Side-chain edits to a minibinder against a Phyllobacterium signal recognition particle protein

The starting design was a 79-residue minibinder that laid two helices against a largely helical surface of its target, a signal recognition particle protein from Phyllobacterium (possibly a single domain of it). All structures and binding outcomes here are computed predictions, with no measurements behind them.

Target sequence: MKMMPKVLTAFTAIVLLMSAAKGDSLKSMTVASELGAIIASEEFCDLAFDQAAIEAFIEKHVDAADTGFAPTMNMMVESQKFQLNEMKGSAKTAHCAQIRRSAKVNHLIQ

Starting design: NEEEERIRRAMHERYNRMQVLLRAIEAILRRRARREEEEEEEEEEEEEEEELYAELEFALQQDFHQFEFYYFQYKINNQ

Here is the predicted structure of the unmutated complex.
């Protein structure tokens, strides 16, 4: 009886296919996650982001051909909001301080 | 209900795992930028880092697919 306990060839092929199909997916996911967390916190932290600045940020960092960015970012925004609903007191204060810093660094507020 | 909470918890678990992986990947990218600025050359360290980066990217894609799966299950369950 010959049993092969590990199938590394299938794993490698899957990784290669995913990389080829998602050439910019890491960048897209990173931007969607960072911007999504900031956007999700706008109302929670009593902030008002410059909509033109958000648009400019996306144009600068996201390929125009990346049709998956917007739905990915929307999923990130909604998921982050669920976690924000559990955040109170000092945790909220610390979170919003971080969001304000990130938004300023990225020129989304003054 | 218990099914909605199970789906929501699974979605949040994958979202949180993605945040950890993204931070780890960003740390690698910062080390690359600093190494380039300081003109350091350590080929063995670069090879190990490239292997780690590939592993993290693969794990991130797997967690993203699971996150997307549970996200849409949650949306369907809460229409």
């Amino acid at each position: 009886m010959k049993m092969m306990p590990k199938v590394l060839t299938a794993f490698t092929a899957i990784v290669l296919l995913m990389s080829a199909a998602k050439g910019d997916s890491l960048k897209s996911m990173t931007v969607a996650s960072e911007l999504g967390a900031i956007i999700a916190s706008e109302e929670f932290c009593d902030l008002a982001f410059d909509q033109a600045a958000i648009e400019a940020f996306i144009e600068k960092h996201v390929d125009a051909a990346d049709t998956g960015f917007a739905p990915t970012m929307n999923m990130m925004v909604e998921s982050q909001k669920f976690q924000l609903n559990e955040m109170k007191g000092s945790a909220k204060t610390a979170h919003c301080a971080q969001i304000r810093r990130s938004a300023k660094v990225n020129h989304l507020i003054q | 209900n218990e099914e909605e909470e199970r789906i929501r918890r699974a979605m949040h678990e994958r979202y949180n795992r993605m945040q950890v992986l993204l931070r780890a990947i960003e740390a690698i990218l910062r080390r690359r930028a600093r190494r380039e600025e300081e003109e350091e050359e350590e080929e063995e360290e670069e090879e190990e880092e490239e292997e780690l980066y590939a592993e993290l990217e693969f794990a991130l894609q797997q967690d993203f697919h699971q996150f997307e799966f549970y996200y849409f299950q949650y949306k369907i369950n809460n229409q």

On the binder's first helix, Met11 and His12 rested against target Phe82, while Tyr15 lay across target Met76, Ser79, Gln80 and Gln83 and hydrogen-bonded to Gln80. Binder Asn16 and Gln19 hydrogen-bonded to target Gln83 and Ser33, respectively. From the second helix, Leu60, Phe64, Phe67 and Tyr71 covered a methionine-rich patch formed by target Met29, Met75 and Met76, and binder Lys75 made a salt bridge with target Glu78. Each mutant was built from and compared with the incumbent, the best design up to that point.

1. The first mutant had serine in place of Met18, a first-helix residue that had nestled against target Met29 and Met76. Against the incumbent, the edit was predicted to leave a far poorer binder, and it was dropped. No reliable bound arrangement emerged. Serine is short and polar, and probably could not fill the nonpolar space between the two target methionines.

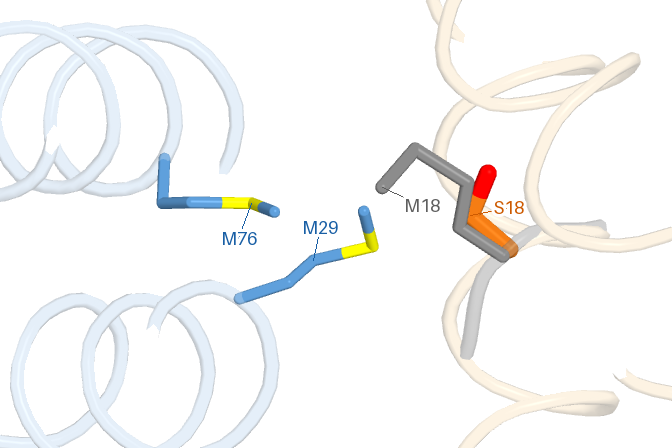
Serine (orange) in place of binder Met18 (gray), with target Met29 and Met76 in blue. Each close-up shows one of several predicted models, with close polar atoms joined by dashes; only those that persist from model to model count as bonds in the text.

2. Leucine went in place of Tyr74, which had leaned on target Phe82 from the second helix. With leucine there, predicted binding stayed about level, and the incumbent was kept. Leu74 made no lasting contact with the target, and binder Met18 lost its packing against target Met76. The contact between the two rings appeared dispensable in this design.

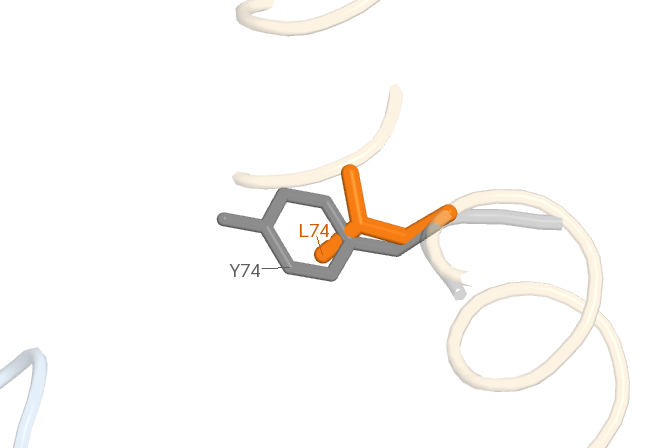
Leucine in place of binder Tyr74, with the old binder overlaid on the new pose and no target residue near enough to draw.

3. This mutant carried asparagine in place of Tyr71, a second-helix residue that had lain against target Met75 and Glu78 and hydrogen-bonded to the latter. Calculations indicated that the edit strongly disfavored complex formation, and it was discarded. The binder could not be placed with confidence. Asparagine can form hydrogen bonds, but presumably lacked the reach and broad face that let tyrosine serve both neighbors.

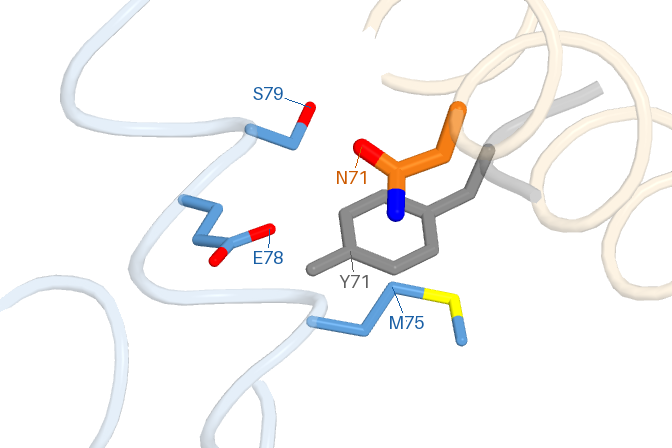
Asparagine in place of binder Tyr71, with target Met75, Glu78 and Ser79.

4. Valine was put in place of Met11, which had contacted target Phe82 from the first helix. The models suggested that this might render the binder less potent at binding than the incumbent, so methionine stayed. The pose shifted, and Val11 only grazed target Ser79. A short, branched side chain probably could not reach the ring as flexible methionine had.

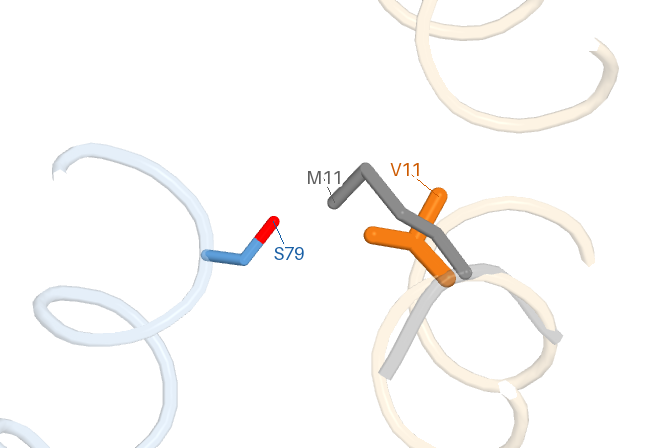
Valine in place of binder Met11, with target Ser79 and the old binder overlaid on the new pose.

5. Next came glycine in place of Leu29, a first-helix residue with no persistent target contact. The predicted binding outlook was strongly positive, and this mutant became the incumbent. Gly29 did not engage the target either, and binder Met18 lost its packing against target Met76, so the contacts did not explain the gain. Glycine's backbone freedom may have let the helices settle differently.

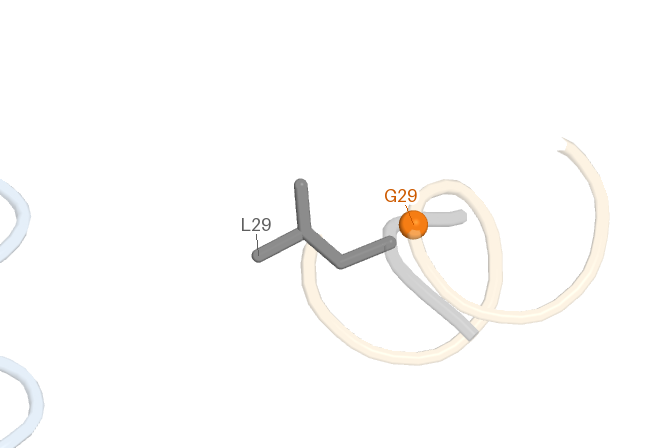
Glycine in place of binder Leu29, with no target residue close enough to show.

6. With Gly29 carried forward, lysine went in place of Arg8, which had brushed target Glu86 from early in the first helix. With lysine present, the binder's hold was expected to remain much the same, and the incumbent stood. Lys8 kept the positive charge but had no steady partner, suggesting that the glancing contact had contributed little.

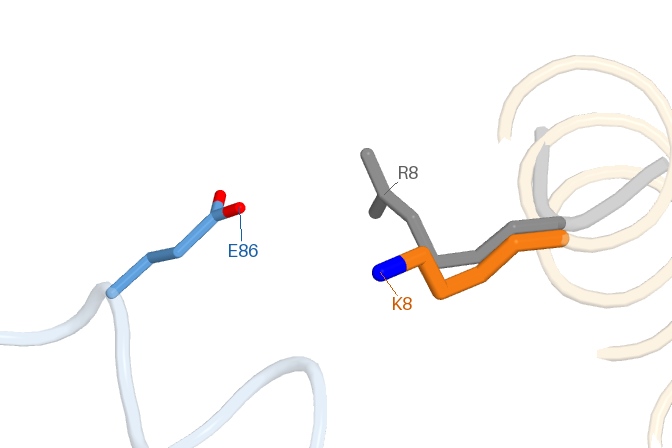
Lysine in place of binder Arg8, with target Glu86.

7. This mutant had arginine in place of Glu46, which sat in a glutamate-rich stretch of the second helix without consistently touching the target. The edit was predicted to make a much poorer binder than the incumbent and was set aside. No dependable pose was found, and no direct contact of the glutamate accounted for the loss. Reversing the charge may have disturbed the binder's own structure.

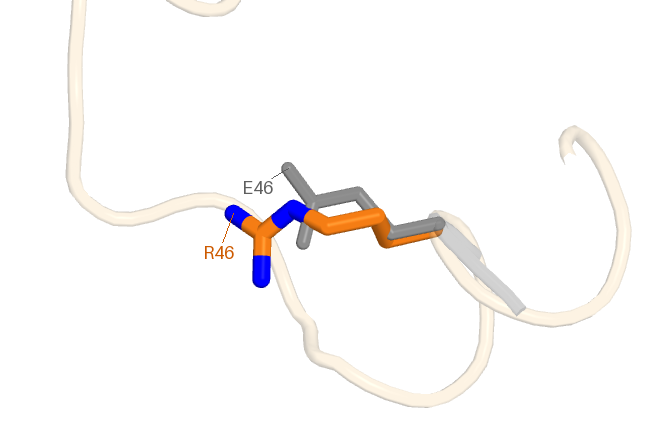
Arginine in place of binder Glu46, overlaid on the earlier pose, with no target residue in drawing range.

8. Aspartate was tried in place of Glu26, a first-helix residue whose negative charge had lain near that of target Glu34. With aspartate there, modelled binding stayed roughly level, and the edit was not adopted. The shorter Asp26 had no regular target contact. Any repulsion relieved by withdrawing the charge was apparently minor.

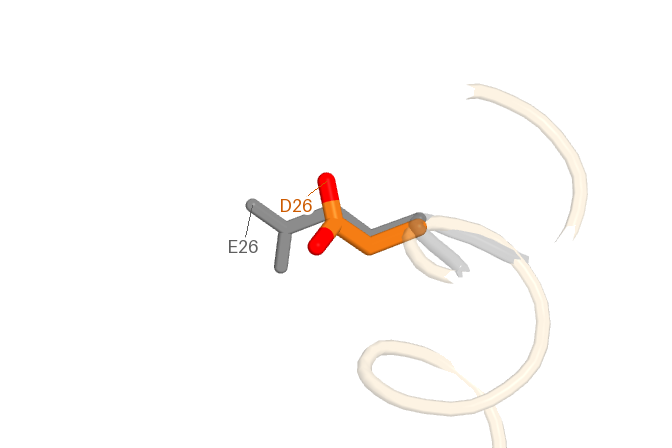
Aspartate in place of binder Glu26, with the old binder overlaid on the new pose and no target residue near enough to draw.

9. Valine went in place of Arg8, the binder residue that had lightly touched target Glu86. Calculations indicated that the edit was about neutral toward complex formation, and arginine was retained. Val8 formed no stable contact with the target. Since both lysine and valine were tolerated, neither length nor charge seemed important here in this incumbent.

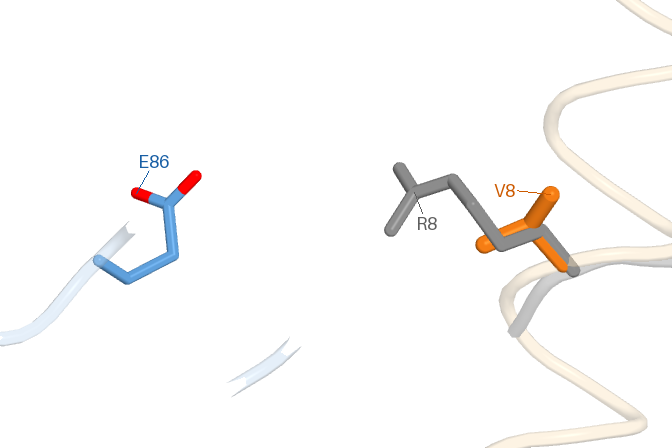
Valine in place of binder Arg8, with target Glu86.

10. Phenylalanine in place of Tyr74 removed the hydroxyl from a ring that had rested on target Phe82. The prediction was that this could render the binder far less potent at binding than the incumbent, so tyrosine stayed. Phe74 still met target Phe82, leaving the loss unexplained by contacts. A simple need for the hydroxyl seemed unlikely, because leucine also lacks it and had been tolerated, although before Gly29 was introduced.

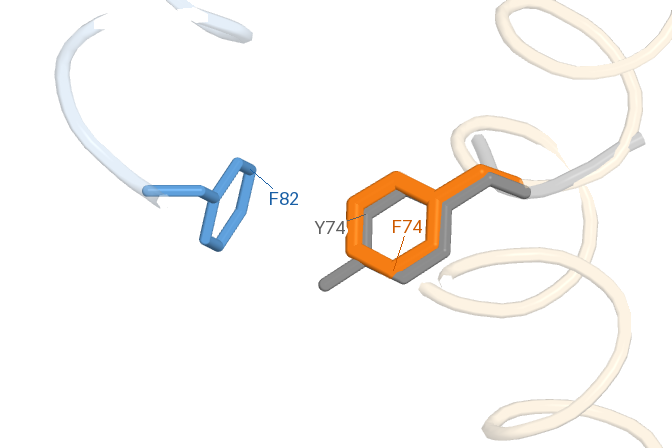
Phenylalanine in place of binder Tyr74, with target Phe82 and the old binder overlaid on the new pose.

11. This mutant carried leucine in place of Phe67, which had spanned target Met75, Met76 and Ser79 from the second helix. The computed binding outlook was positive, and the mutant became the incumbent. Leu67 packed only against target Met75, but binder Met18 regained target Met76, binder Arg8 settled on target Phe82, and binder His12 moved from that ring to target Gln83. Binder Leu22 lost target Thr30, and binder Lys75 lost its salt bridge to target Glu78. A smaller side chain that was still nonpolar may have let the first helix seat more favorably.

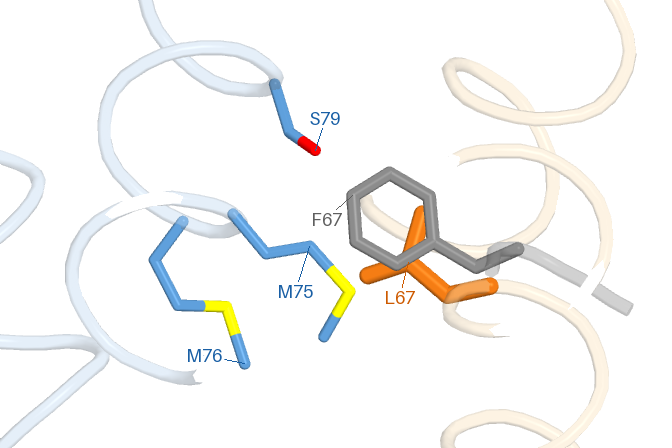
Leucine in place of binder Phe67, with target Met75, Met76 and Ser79.

12. On the incumbent bearing Gly29 and Leu67, lysine went in place of Glu50, a second-helix residue with no sustained target contact. Given this edit, the binder's hold was expected to stay about as it was, and glutamate was kept. Lys50 found no partner on the target either, which probably helped the position tolerate a reversed charge.

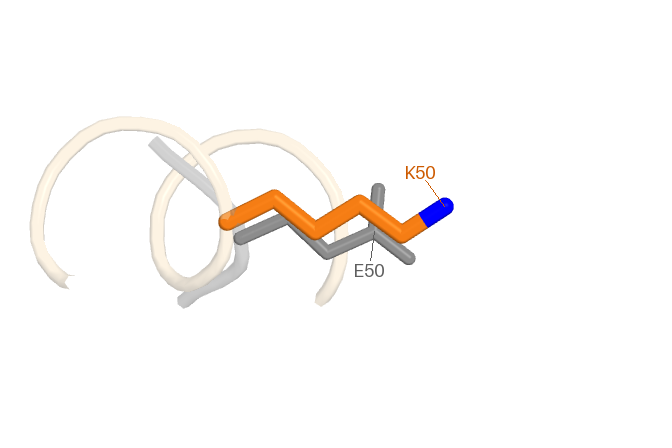
Lysine in place of binder Glu50, with no target residue close enough to show.

13. Valine was put in place of Arg32, which lay late in the first helix and had no steady contact with the target. Against the incumbent, the edit was predicted to leave a poorer binder, and it was dropped. Val32 likewise made no lasting contact, but the pose shifted. Direct contacts offered no explanation, though valine's weak preference for helices may have altered the binder's shape.

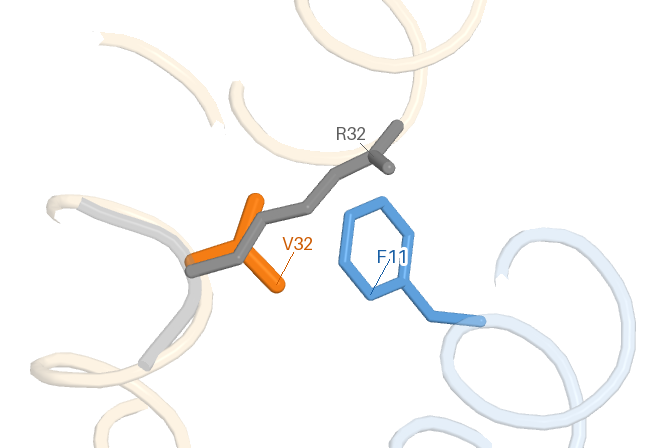
Valine in place of binder Arg32, with target Phe11 and the old binder overlaid on the new pose.

14. Arginine in place of Glu46 came up again, now alongside Leu67, at a position still without a regular target contact. With arginine there, predicted binding fell sharply, and the incumbent remained. This time a pose was obtained, but Arg46 had no steady partner in it. The repeated loss suggested an indirect effect specific to this site, since a charge reversal at nearby binder Glu50 had been tolerated.

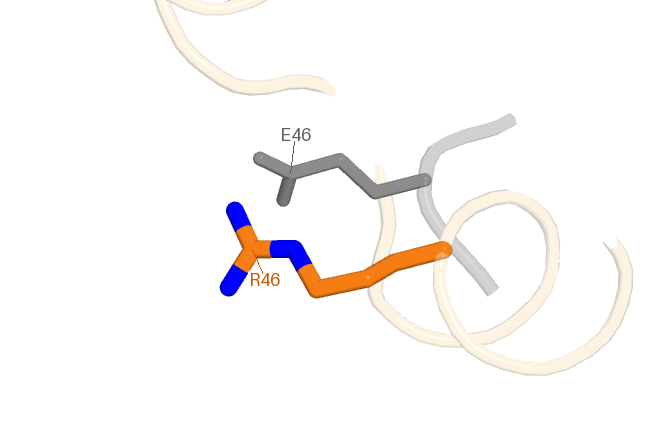
Arginine in place of binder Glu46, with no target residue in drawing range.

15. This mutant had arginine in place of Leu67, which had sat against target Met75. Calculations indicated that the edit heavily disfavored complex formation, so leucine was retained. The models gave no trustworthy placement of the binder. Phenylalanine and leucine had both been accommodated here, so the likely cost was burying a long, charged side chain among the target's methionines.

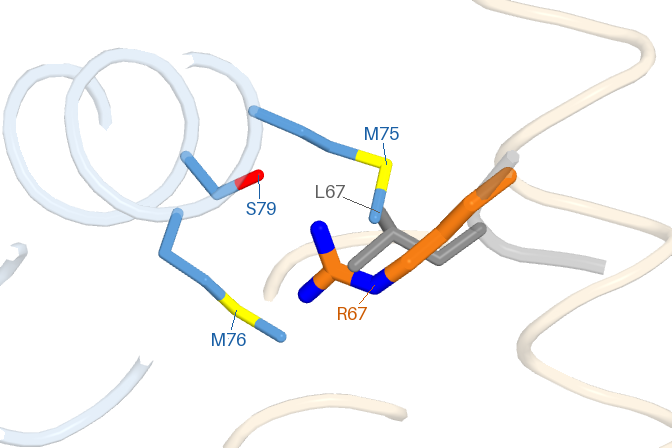
Arginine in place of binder Leu67, overlaid on the earlier pose, with target Met75, Met76 and Ser79.

16. Tyrosine went in place of Gln61, a second-helix residue that had skimmed target Asp24 and Met29. The models suggested that the binder might be about as potent at binding as the incumbent, which was kept. Tyr61 lay against target Lys22, Ser25 and Met29 and hydrogen-bonded to the backbone of that lysine. Binder Met18 gained packing on target Met29, while binder Ile25 lost target Leu26. The gains and the loss may have offset one another.

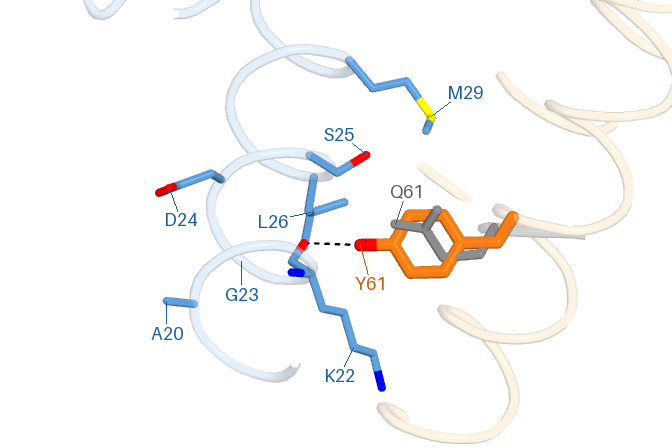
Tyrosine in place of binder Gln61, with target residues including Lys22, Asp24, Ser25, Leu26 and Met29.

17. Tyrosine was tried in place of Glu57, which had only just reached target Leu26 from the second helix. The predicted binding outlook was strongly negative, and the edit was discarded. No well-defined complex emerged. So faint a contact hardly explained the loss, but the bulky ring may have crowded the space near target Leu26 and Met29.

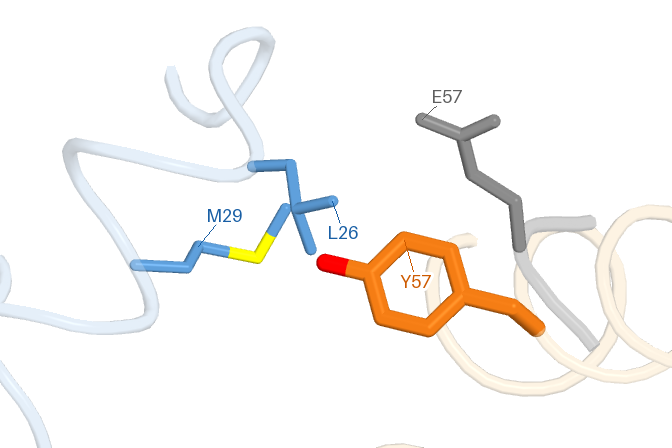
Tyrosine in place of binder Glu57, overlaid on the earlier pose, with target Leu26 and Met29.

18. Glutamate went in place of Met18, which in the incumbent had pressed against target Met76. With glutamate present, the binder's hold was expected to loosen greatly, and methionine stayed. The binder again had no reliable pose. Glutamate is close to methionine in length yet fared poorly, as serine had, suggesting that the site needed nonpolar character and that reach alone was insufficient.

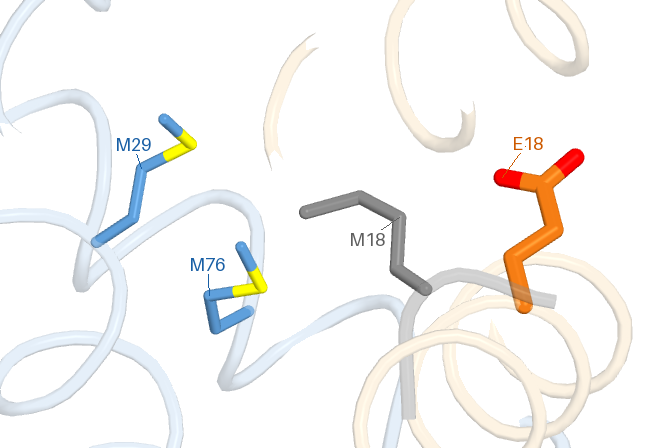
Glutamate in place of binder Met18, overlaid on the earlier pose, with target Met29 and Met76.

The best design overall was mutant 11, with glycine in place of Leu29 and leucine in place of Phe67. It was predicted to bind far better than the starting design, and its interface was modelled with confidence.

Final design: NEEEERIRRAMHERYNRMQVLLRAIEAIGRRRARREEEEEEEEEEEEEEEELYAELEFALQQDFHQLEFYYFQYKINNQ

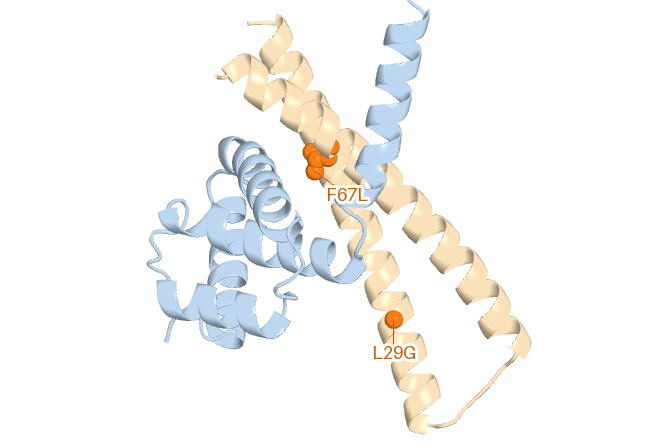
The whole final complex, with the target pale blue, the binder pale orange and the edited residues Gly29 and Leu67 as orange spheres.

The predictions favored a binder that covered target Met29, Met75 and Met76 with nonpolar side chains. That meant a long, uncharged methionine at binder position 18, leucine over phenylalanine at 67, and a tyrosine at 71 that reached both target Met75 and Glu78. Beside target Phe82, they favored methionine over valine at binder position 11 and tyrosine over phenylalanine at 74, although leucine at 74 was neutral in the starting design. Binder Tyr15, Ile25, Leu60, Phe64 and Glu68 supplied further packing, and Tyr15, Asn16 and Gln19 supplied hydrogen bonds, but none of these was edited, so their importance was inferred from the structure alone.

Away from the interface, the predictions favored glycine at binder position 29 and keeping Arg32 and Glu46, for reasons the contacts did not reveal. The edits tried at binder positions 8, 26, 50 and 61 made little difference, even when they added contacts. At the interface, the predictions argued against polar or charged side chains facing the target's methionines from binder positions 18 and 67, against shortening the side chains at 11 and 71, and against a bulky ring at 57.